The target is a DUF4174 domain-containing protein from Paracoccaceae.

Target sequence: MLRATLIALIAATALPATAQEVLDEYLWQARPIVLFANSPNDPRLVQQLDMLTQAERDLEERDVVIIVDTDDESDLRTEFRPQDFQFLLIGKDGQVQYRRPDPVPVRELVRVIDRMPLRRQEMGRN

Starting nanobody, numbered sequentially along the chain: QVKLQESGGGLVQPGESLTLSCAVSVRDFDVYTLGWYRQAPGKQREMVASIYRVGITLYLDSVKGRFTVSRDNTKNTVKLQMNSLKPEDTAIYYCNARWYKDDDTYEYWGQGTQVTVSS

Here is the predicted structure of the unmutated complex.
């Protein structure tokens, strides 16, 4: 039991430990991107992180947080059951909005987020 | 011209600690992903720890909780704090700097520093 030093740890009710417990801190606060890989050395994970971390302003403007999960038995894996590398985008409402088995370019990510109803409302207030 | 220079390797006993340091000679240090790799005799080089410009860190499973990677963007250095060292941590440790730009990855390596943990 490595000290829940993972990116986020959230306690929940008596149901089996779930991705909901991990993600609850972001509900209505952020749009998590979960990157699943079987190894921290997976080339697709490396490529995706390289893309995302060079686009810090675009991600911050959209309240994106990055969660990397290379743990075989994590709660997130139990919920989402990735088979290999997986890109997962979760909206502020806690719903999976976009899921791909390959790295996603930042321009596509921005396009997906900017069409979300809540994001359109956020931009209208500017 | 990018140059990476490691220091801090040596011979230690099991359970002891070492701090590796890498000086990275570049103009825009803060855009790089920095990391430490290691290669033991007869084995493939493996990633030990990486630290991204936004503070995300990744670790090899066998070193989690014992090793800590950090970067100092004012001194252009990346460090690896290695605690509770074990004989299986014996390897040459290499500093790595990587920059993704315009769909290309620019990658640079240091010469390596030996870490030996006696059995």
């Amino acid at each position: 039991m490595l000290r829940a030093t993972l990116i986020a740890l959230i306690a929940a009710t008596a149901l089996p430990a779930t991705a909901q417990e991990v993600l609850d801190e972001y509900l209505w606060q952020a749009r998590p991107i979960v990157l699943f890989a079987n190894s921290p050395n997976d080339p697709r994970l490396v490529q995706q992180l390289d893309m995302l971390t060079q686009a810090e302003r675009d991600l911050e403007e959209r309240d994106v947080v990055i969660i990397v999960d290379t743990d075989d038995e994590s709660d997130l894996r139990t919920e989402f059951r990735p088979q290999d590398f997986q890109f997962l985008l979760i909206g502020k409402d806690g719903q999976v909005q976009y899921r791909r088995p390959d790295p996603v370019p930042v321009r596509e990510l921005v396009r997906v987020i900017d069409r979300m109803p809540l994001r359109r409302q956020e931009m209208g207030r500017n | 011209q990018v140059k990476l220079q490691e220091s801090g390797g040596g011979l230690v006993q099991p359970g002891e600690s070492l701090t590796l340091s890498c000086a990275v000679s570049v103009r825009d240090f803060d855009v790089y992903t920095l990391g430490w790799y290691r290669q033991a005799p007869g084995k493939q080089r493996e990633m030990v720890a990486s630290i991204y410009r936004v503070g995300i860190t990744l670790y090899l499973d066998s070193v989690k909780g014992r090793f800590t990677v950090s970067r100092d963007n004012t001194k252009n250095t990346v460090k690896l704090q290695m605690n509770s060292l074990k004989p299986e941590d014996t390897a040459i440790y290499y500093c790595n700097a990587r920059w993704y730009k315009d769909d290309d990855t620019y990658e640079y390596w240091g010469q390596g520093t030996q870490v030996t943990v006696s059995s």

All structures and effects on binding here are computed predictions, presumably reasonable but not measured.

## Candidate 1

What does Tyr52His + Arg98Tyr, in the binder's CDR2 and CDR3, do?

Result: Computed binding falls sharply. In the parent sequence, meaning the best design so far, Tyr52 rests against target Leu49 and Thr53, while Arg98 forms a salt bridge with target Asp50. The candidate cannot be placed reliably on the target. Lost charge pairing and a smaller, more polar ring at 52 could both contribute.

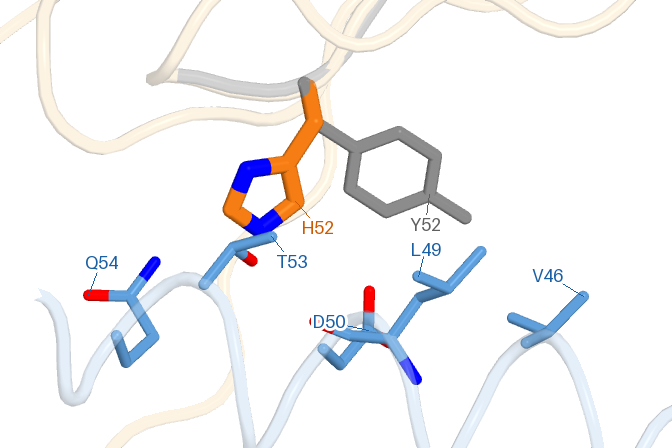
Tyr52His is overlaid on the parent's pose near target Leu49, Asp50 and Thr53, with the old side chain gray, the new one orange and target residues blue. Here and below, any dashes link polar atoms that lie close in one sampled model; the text counts only contacts that most of the models share.

## Candidate 2

How does the binder respond to Arg53Pro in CDR2?

Result: The modelled interaction gets weaker. Arg53 lies against target Thr53 and hydrogen-bonds to Gln54, whereas the proline version has no dependable placement. Proline cannot donate that bond and also restricts the backbone, either of which may matter in this sequence.

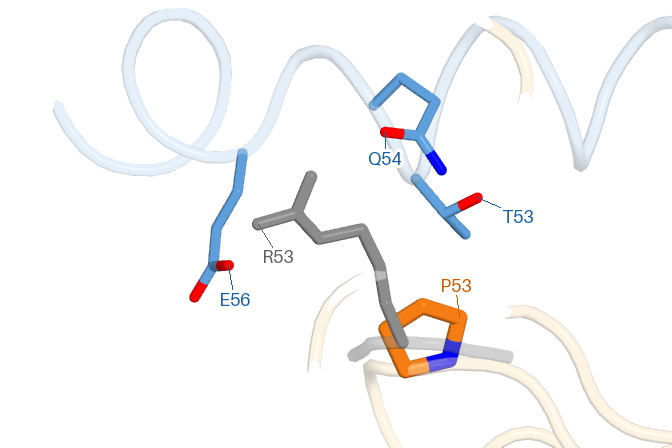
Arg53Pro is shown beside target Thr53, Gln54 and Glu56.

## Candidate 3

Does moving a side-chain branch in CDR2, with Ile56Leu, make a difference?

Result: Computed binding stays about level, and the edit is not kept. Ile56 touches target Ile66, while leucine touches target Leu49 instead. One hydrophobic contact seems to substitute for another.

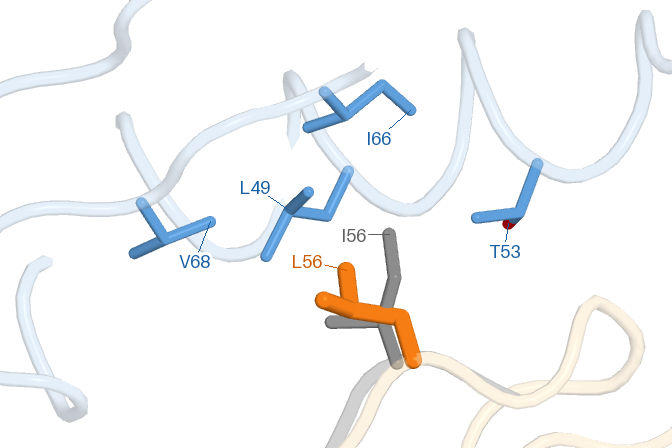
Ile56Leu appears with target Leu49, Thr53, Ile66 and Val68.

## Candidate 4

What follows from Val54Ala + Ile56Asn, both in CDR2?

Result: The modelled interface deteriorates severely. Binder Val54 meets target Thr53 and Glu56, and Ile56 meets target Ile66, but the edited binder's position is uncertain. Shrinking one side chain and making the other polar probably removes useful nonpolar surface, though their effects cannot be separated.

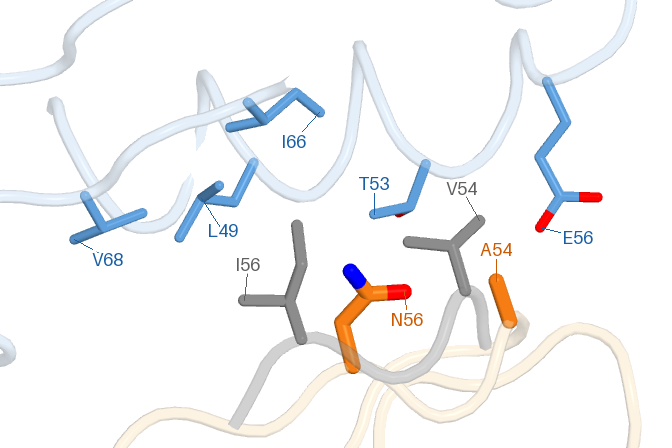
Val54Ala + Ile56Asn is drawn with target Leu49, Thr53, Glu56 and Ile66.

## Candidate 5

What happens when Tyr59Phe removes a hydroxyl from CDR2?

Result: The modelled interaction is essentially unchanged, so Tyr59 stays. Either ring only grazes target Pro40, which suggests that the hydroxyl does little at the interface.

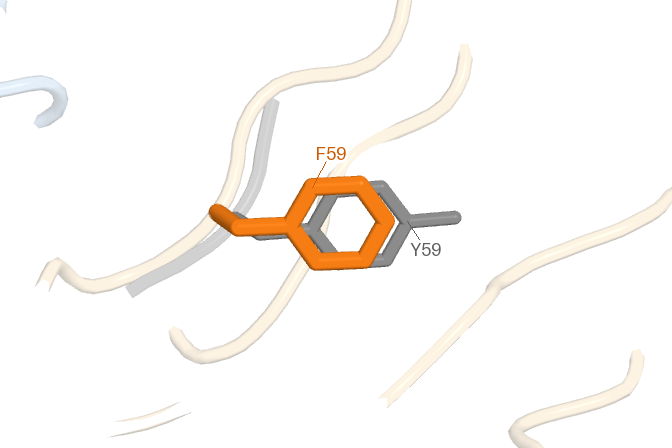
Tyr59Phe is shown with no target residue near enough to draw.

## Candidate 6

How does the binder fare with two arginines replaced, in Arg53Lys + Arg98Thr?

Result: Computed binding drops a long way. The parent's links from Arg53 to target Gln54 and from Arg98 to target Asp50 give way to an uncertain arrangement. Lysine keeps the charge at 53, but threonine cannot form a salt bridge at 98, a plausible cause that this pair does not isolate.

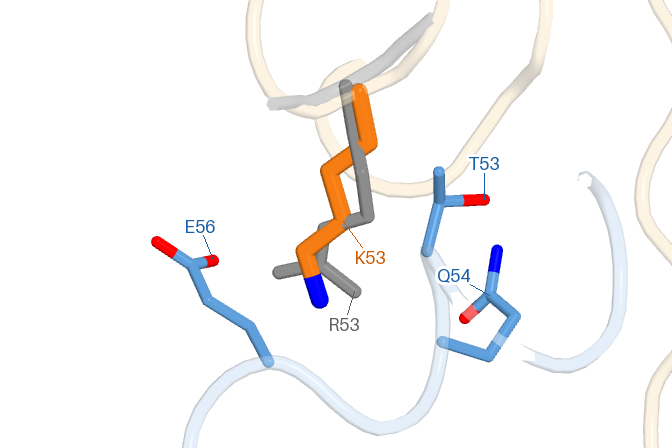
Arg53Lys is overlaid on the parent's pose beside target Thr53, Gln54 and Glu56.

## Candidate 7

What comes of combining Arg53Pro + Tyr59Trp in CDR2?

Result: The modelled interaction becomes much weaker. Before the edits, Arg53 engages target Thr53 and Gln54, and Tyr59 brushes target Pro40; afterwards no trustworthy placement emerges. The loss exceeds that with Arg53Pro alone, so the bulky tryptophan may add a penalty.

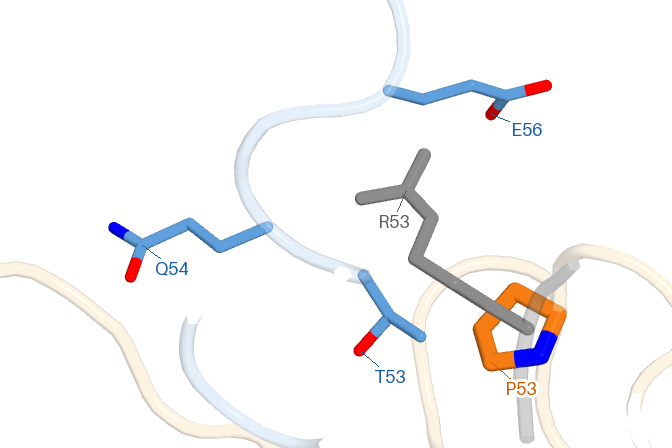
Arg53Pro is pictured with target Thr53, Gln54 and Glu56.

## Candidate 8

What does a small polar side chain do in CDR2, with Arg53Ser?

Result: Computed binding goes down. Serine only skims target Thr53 and lacks arginine's hydrogen bond to target Gln54. Its hydroxyl can form such bonds, but is probably too close to the backbone to reach.

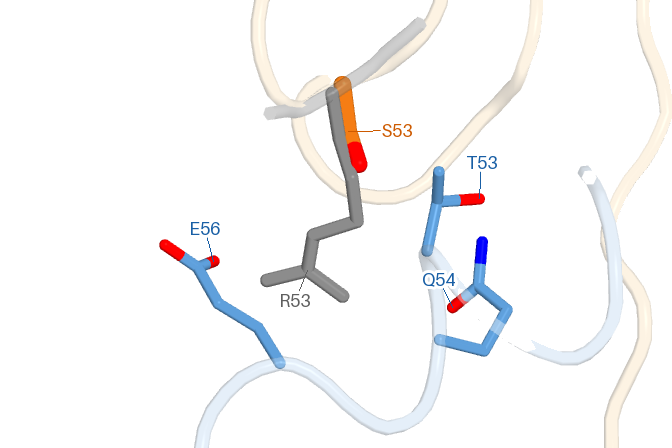
Arg53Ser appears beside target Thr53, Gln54 and Glu56.

## Candidate 9

What is the effect of removing another CDR2 hydroxyl, with Tyr52Phe?

Result: The modelled interface improves, and this candidate becomes the parent sequence. Phenylalanine keeps tyrosine's contacts with target Leu49 and Thr53 and adds Val46 and Asp50. Elsewhere, binder Thr33 gains a hydrogen bond to target Asp50, Met47 meets target Asn41, and Ile56 reaches target Leu49, although Leu58 leaves target Val68. The less polar ring may settle more snugly against the target helix, drawing its neighbours in.

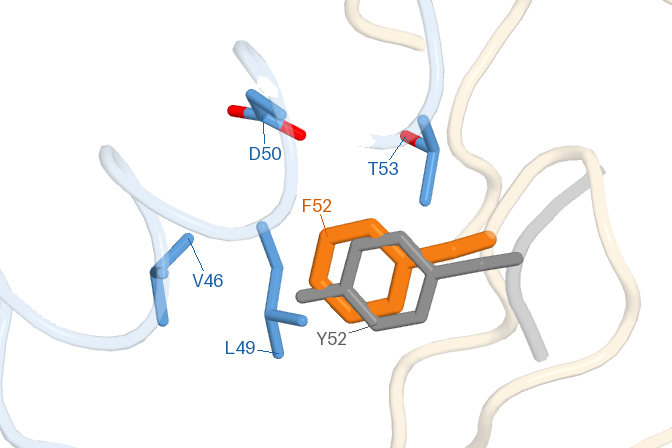
Tyr52Phe is shown with target Val46, Leu49, Asp50 and Thr53.

## Candidate 10

With Phe52 in place, what does Asp30Ser + Val54Met, in CDR1 and CDR2, do?

Result: Computed binding goes up, and both edits join the parent sequence. Val54 now touches only target Glu56, whereas the longer, flexible methionine spans Thr53, Glu56 and Leu59. Binder position 30 makes no lasting contact with either side chain, and binder Asp61 loses its contact with target Pro40. Methionine's reach is the likelier explanation, but neither edit is tested alone.

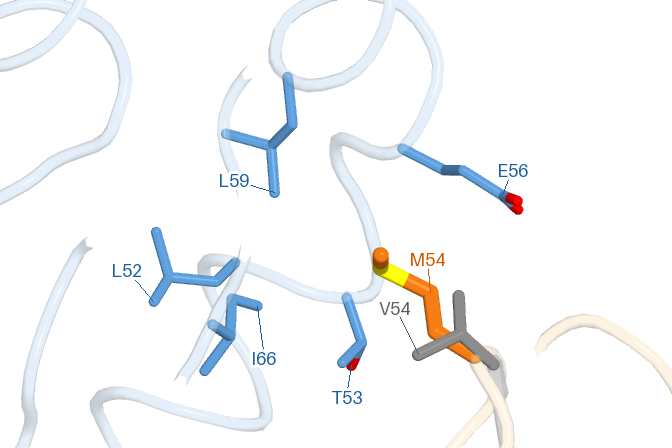
Val54Met is drawn with target Leu52, Thr53, Glu56, Leu59 and Ile66.

## Candidate 11

How does a methionine further along CDR2 fare, in Leu58Met?

Result: The modelled interaction weakens greatly. Methionine retains leucine's contacts with target Leu45 and Leu49 and adds Pro40, while binder Ile56 loses touch with target Leu49. Leucine's branched shape may fit this patch better, but these modest shifts do not explain so large a loss.

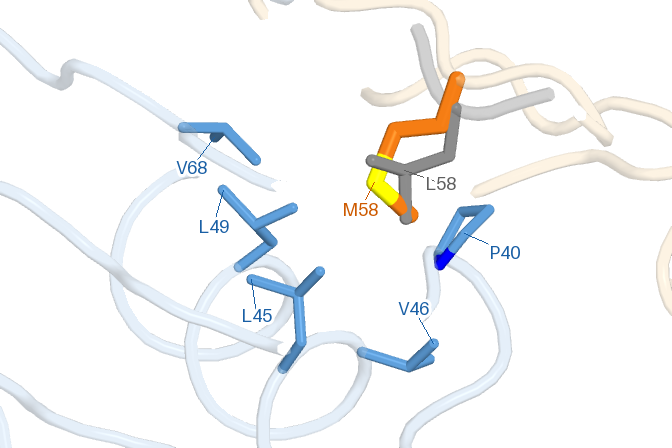
Leu58Met appears among target Pro40, Leu45, Val46, Leu49 and Val68.

## Candidate 12

What if two CDR2 rings are replaced, through Phe52Arg + Tyr59Leu?

Result: There is a steep fall in computed binding. Phe52 lies across target Leu49, Asp50 and Thr53, and Tyr59 hardly reaches target Pro40; the candidate has no reliable placement. Although Asp50 is nearby, arginine probably suits this partly hydrophobic surface poorly. A contribution from Tyr59Leu cannot be excluded.

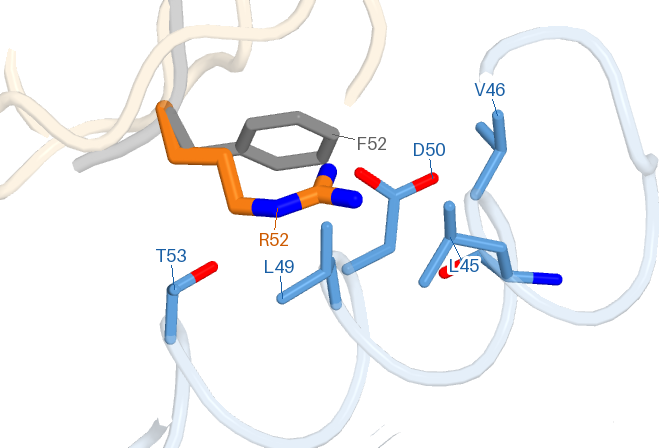
Phe52Arg is overlaid on the parent's pose near target Val46, Leu49, Asp50 and Thr53.

## Candidate 13

Where does Val31Asp + Arg53Pro, in CDR1 and CDR2, leave the design?

Result: The modelled interaction holds about steady, and neither edit is kept. Binder residue 31 still hydrogen-bonds to target Gln54 through its backbone. Proline keeps the contact with target Thr53 but gives up those with Gln54, and binder Met47 loses a backbone hydrogen bond to target Asn41. The contacts do not explain why proline is tolerated here, unlike in candidate 2; Asp31 or the edits adopted since may compensate.

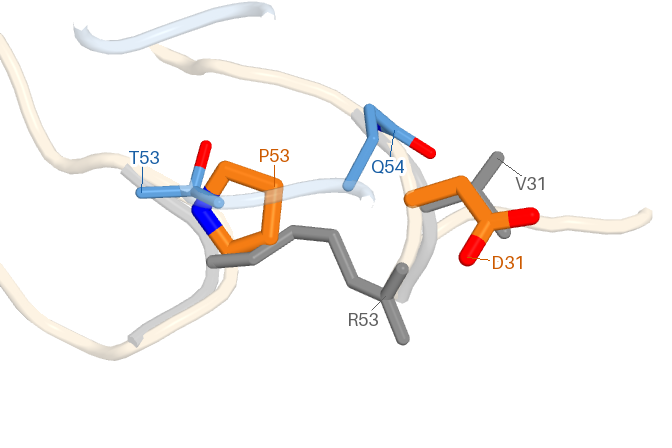
Val31Asp + Arg53Pro is shown with target Thr53 and Gln54.

## Candidate 14

What do two amide side chains in CDR3, Arg98Asn + Tyr100Gln, bring?

Result: The modelled interface deteriorates markedly. Asn98 has no stable target contact, so the salt bridge to target Asp50 disappears. Tyr100 covers target Asp50, Met51 and Gln54, while glutamine offers only a backbone hydrogen bond to Gln54. Binder Asp103 also loses its salt bridge with target Arg107, and Met47 its backbone bond to target Asn41. A new hydrogen bond from Arg53 to the backbone of target Thr53 apparently cannot make up for this.

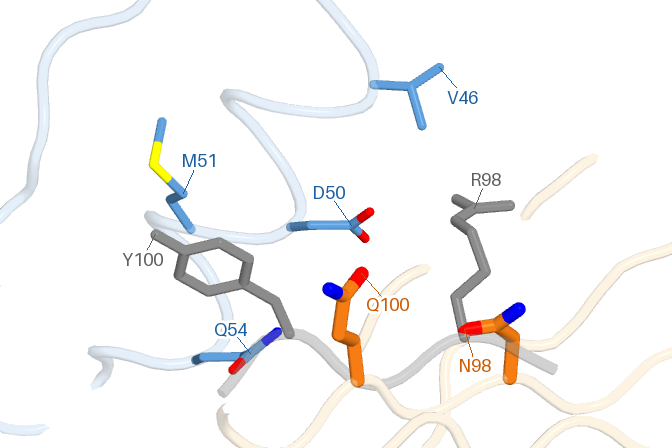
Arg98Asn + Tyr100Gln is drawn with target Val46, Asp50, Met51 and Gln54.

## Candidate 15

And what does Tyr100Gln do on its own?

Result: Computed binding goes down, though less than with the pair. The ring's contacts with target Asp50, Met51 and Gln54 again yield to a backbone hydrogen bond to Gln54, and binder Asp103 again parts from target Arg107. The broad aromatic face therefore seems useful, and the larger loss in candidate 14 suggests that Arg98 contributes too.

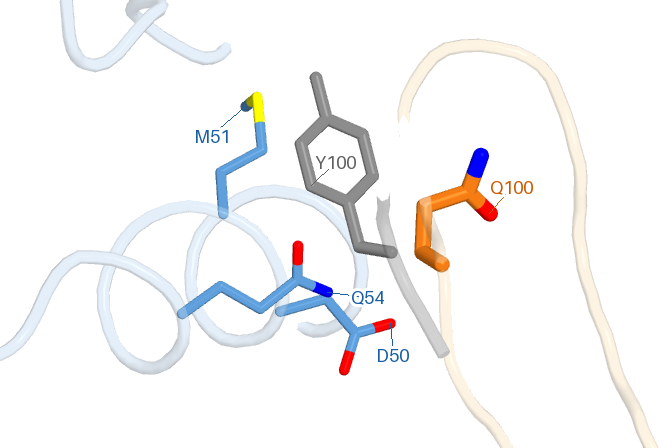
Tyr100Gln appears beside target Asp50, Met51 and Gln54.

## Candidate 16

How does Val31Asp + Met54Leu, in CDR1 and CDR2, compare with the parent sequence?

Result: The modelled interaction is weaker. Asp31 preserves the backbone bond to target Gln54, and Leu54 still touches target Thr53 and Glu56 but misses Leu59. Binder Arg53 gains a salt bridge with target Glu56. Since Val31Asp appears without a net loss in candidate 13, leucine's shorter reach is the likelier cause, though it is not isolated.

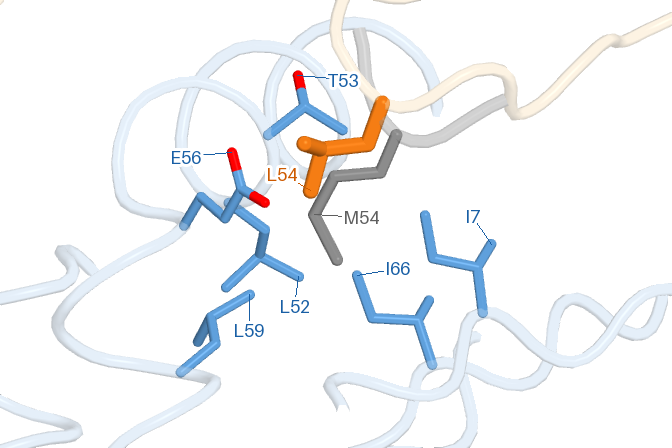
Met54Leu is shown with target Leu52, Thr53, Glu56, Leu59 and Ile66.

## What the target wants

The best design overall is candidate 10, which carries Asp30Ser + Tyr52Phe + Val54Met. Its interface is predicted with confidence, and its computed binding is far stronger than that of the starting nanobody.

Final sequence: QVKLQESGGGLVQPGESLTLSCAVSVRDFSVYTLGWYRQAPGKQREMVASIFRMGITLYLDSVKGRFTVSRDNTKNTVKLQMNSLKPEDTAIYYCNARWYKDDDTYEYWGQGTQVTVSS

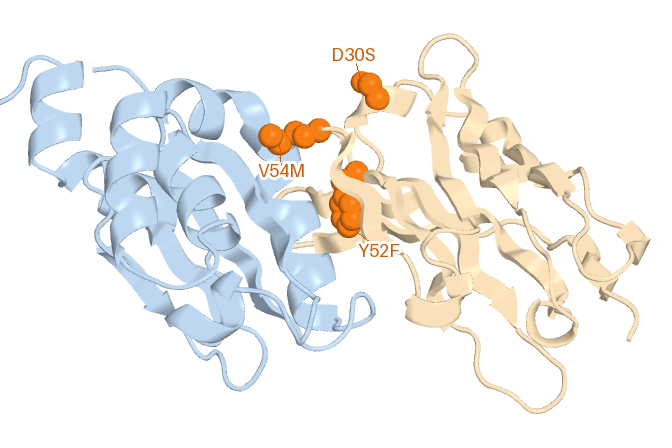
The whole final complex is shown with the target pale blue, the binder pale orange and the side chains that differ from the start as orange spheres.

The predictions favor a hydrophobic CDR2 face laid along the target's helical surface. At binder position 52 they prefer phenylalanine to tyrosine, against target Leu49, Asp50 and Thr53. At 54 they appear to prefer methionine, which reaches target Leu59. Position 56 accepts isoleucine or leucine in the starting sequence, while at 58, against target Leu45 and Leu49, leucine is strongly favored over methionine.

Around this face, they favor a positive Arg98 paired with target Asp50 and an aromatic Tyr100 over target Asp50, Met51 and Gln54. Binder Thr33, Met47, Asp103 and the backbone of residue 31 add supporting contacts. Arginine is the safest choice at 53, where it hydrogen-bonds to target Gln54, although proline is tolerated in one combination.

The predictions argue against shortening residue 54, putting polar or charged side chains at 52 or 56, and removing the charge at 98 or the ring at 100, though much of this evidence comes from paired edits. An extra contact does not guarantee stronger computed binding: the models seem to favor side chains that fit their own patch and leave their neighbours' contacts intact.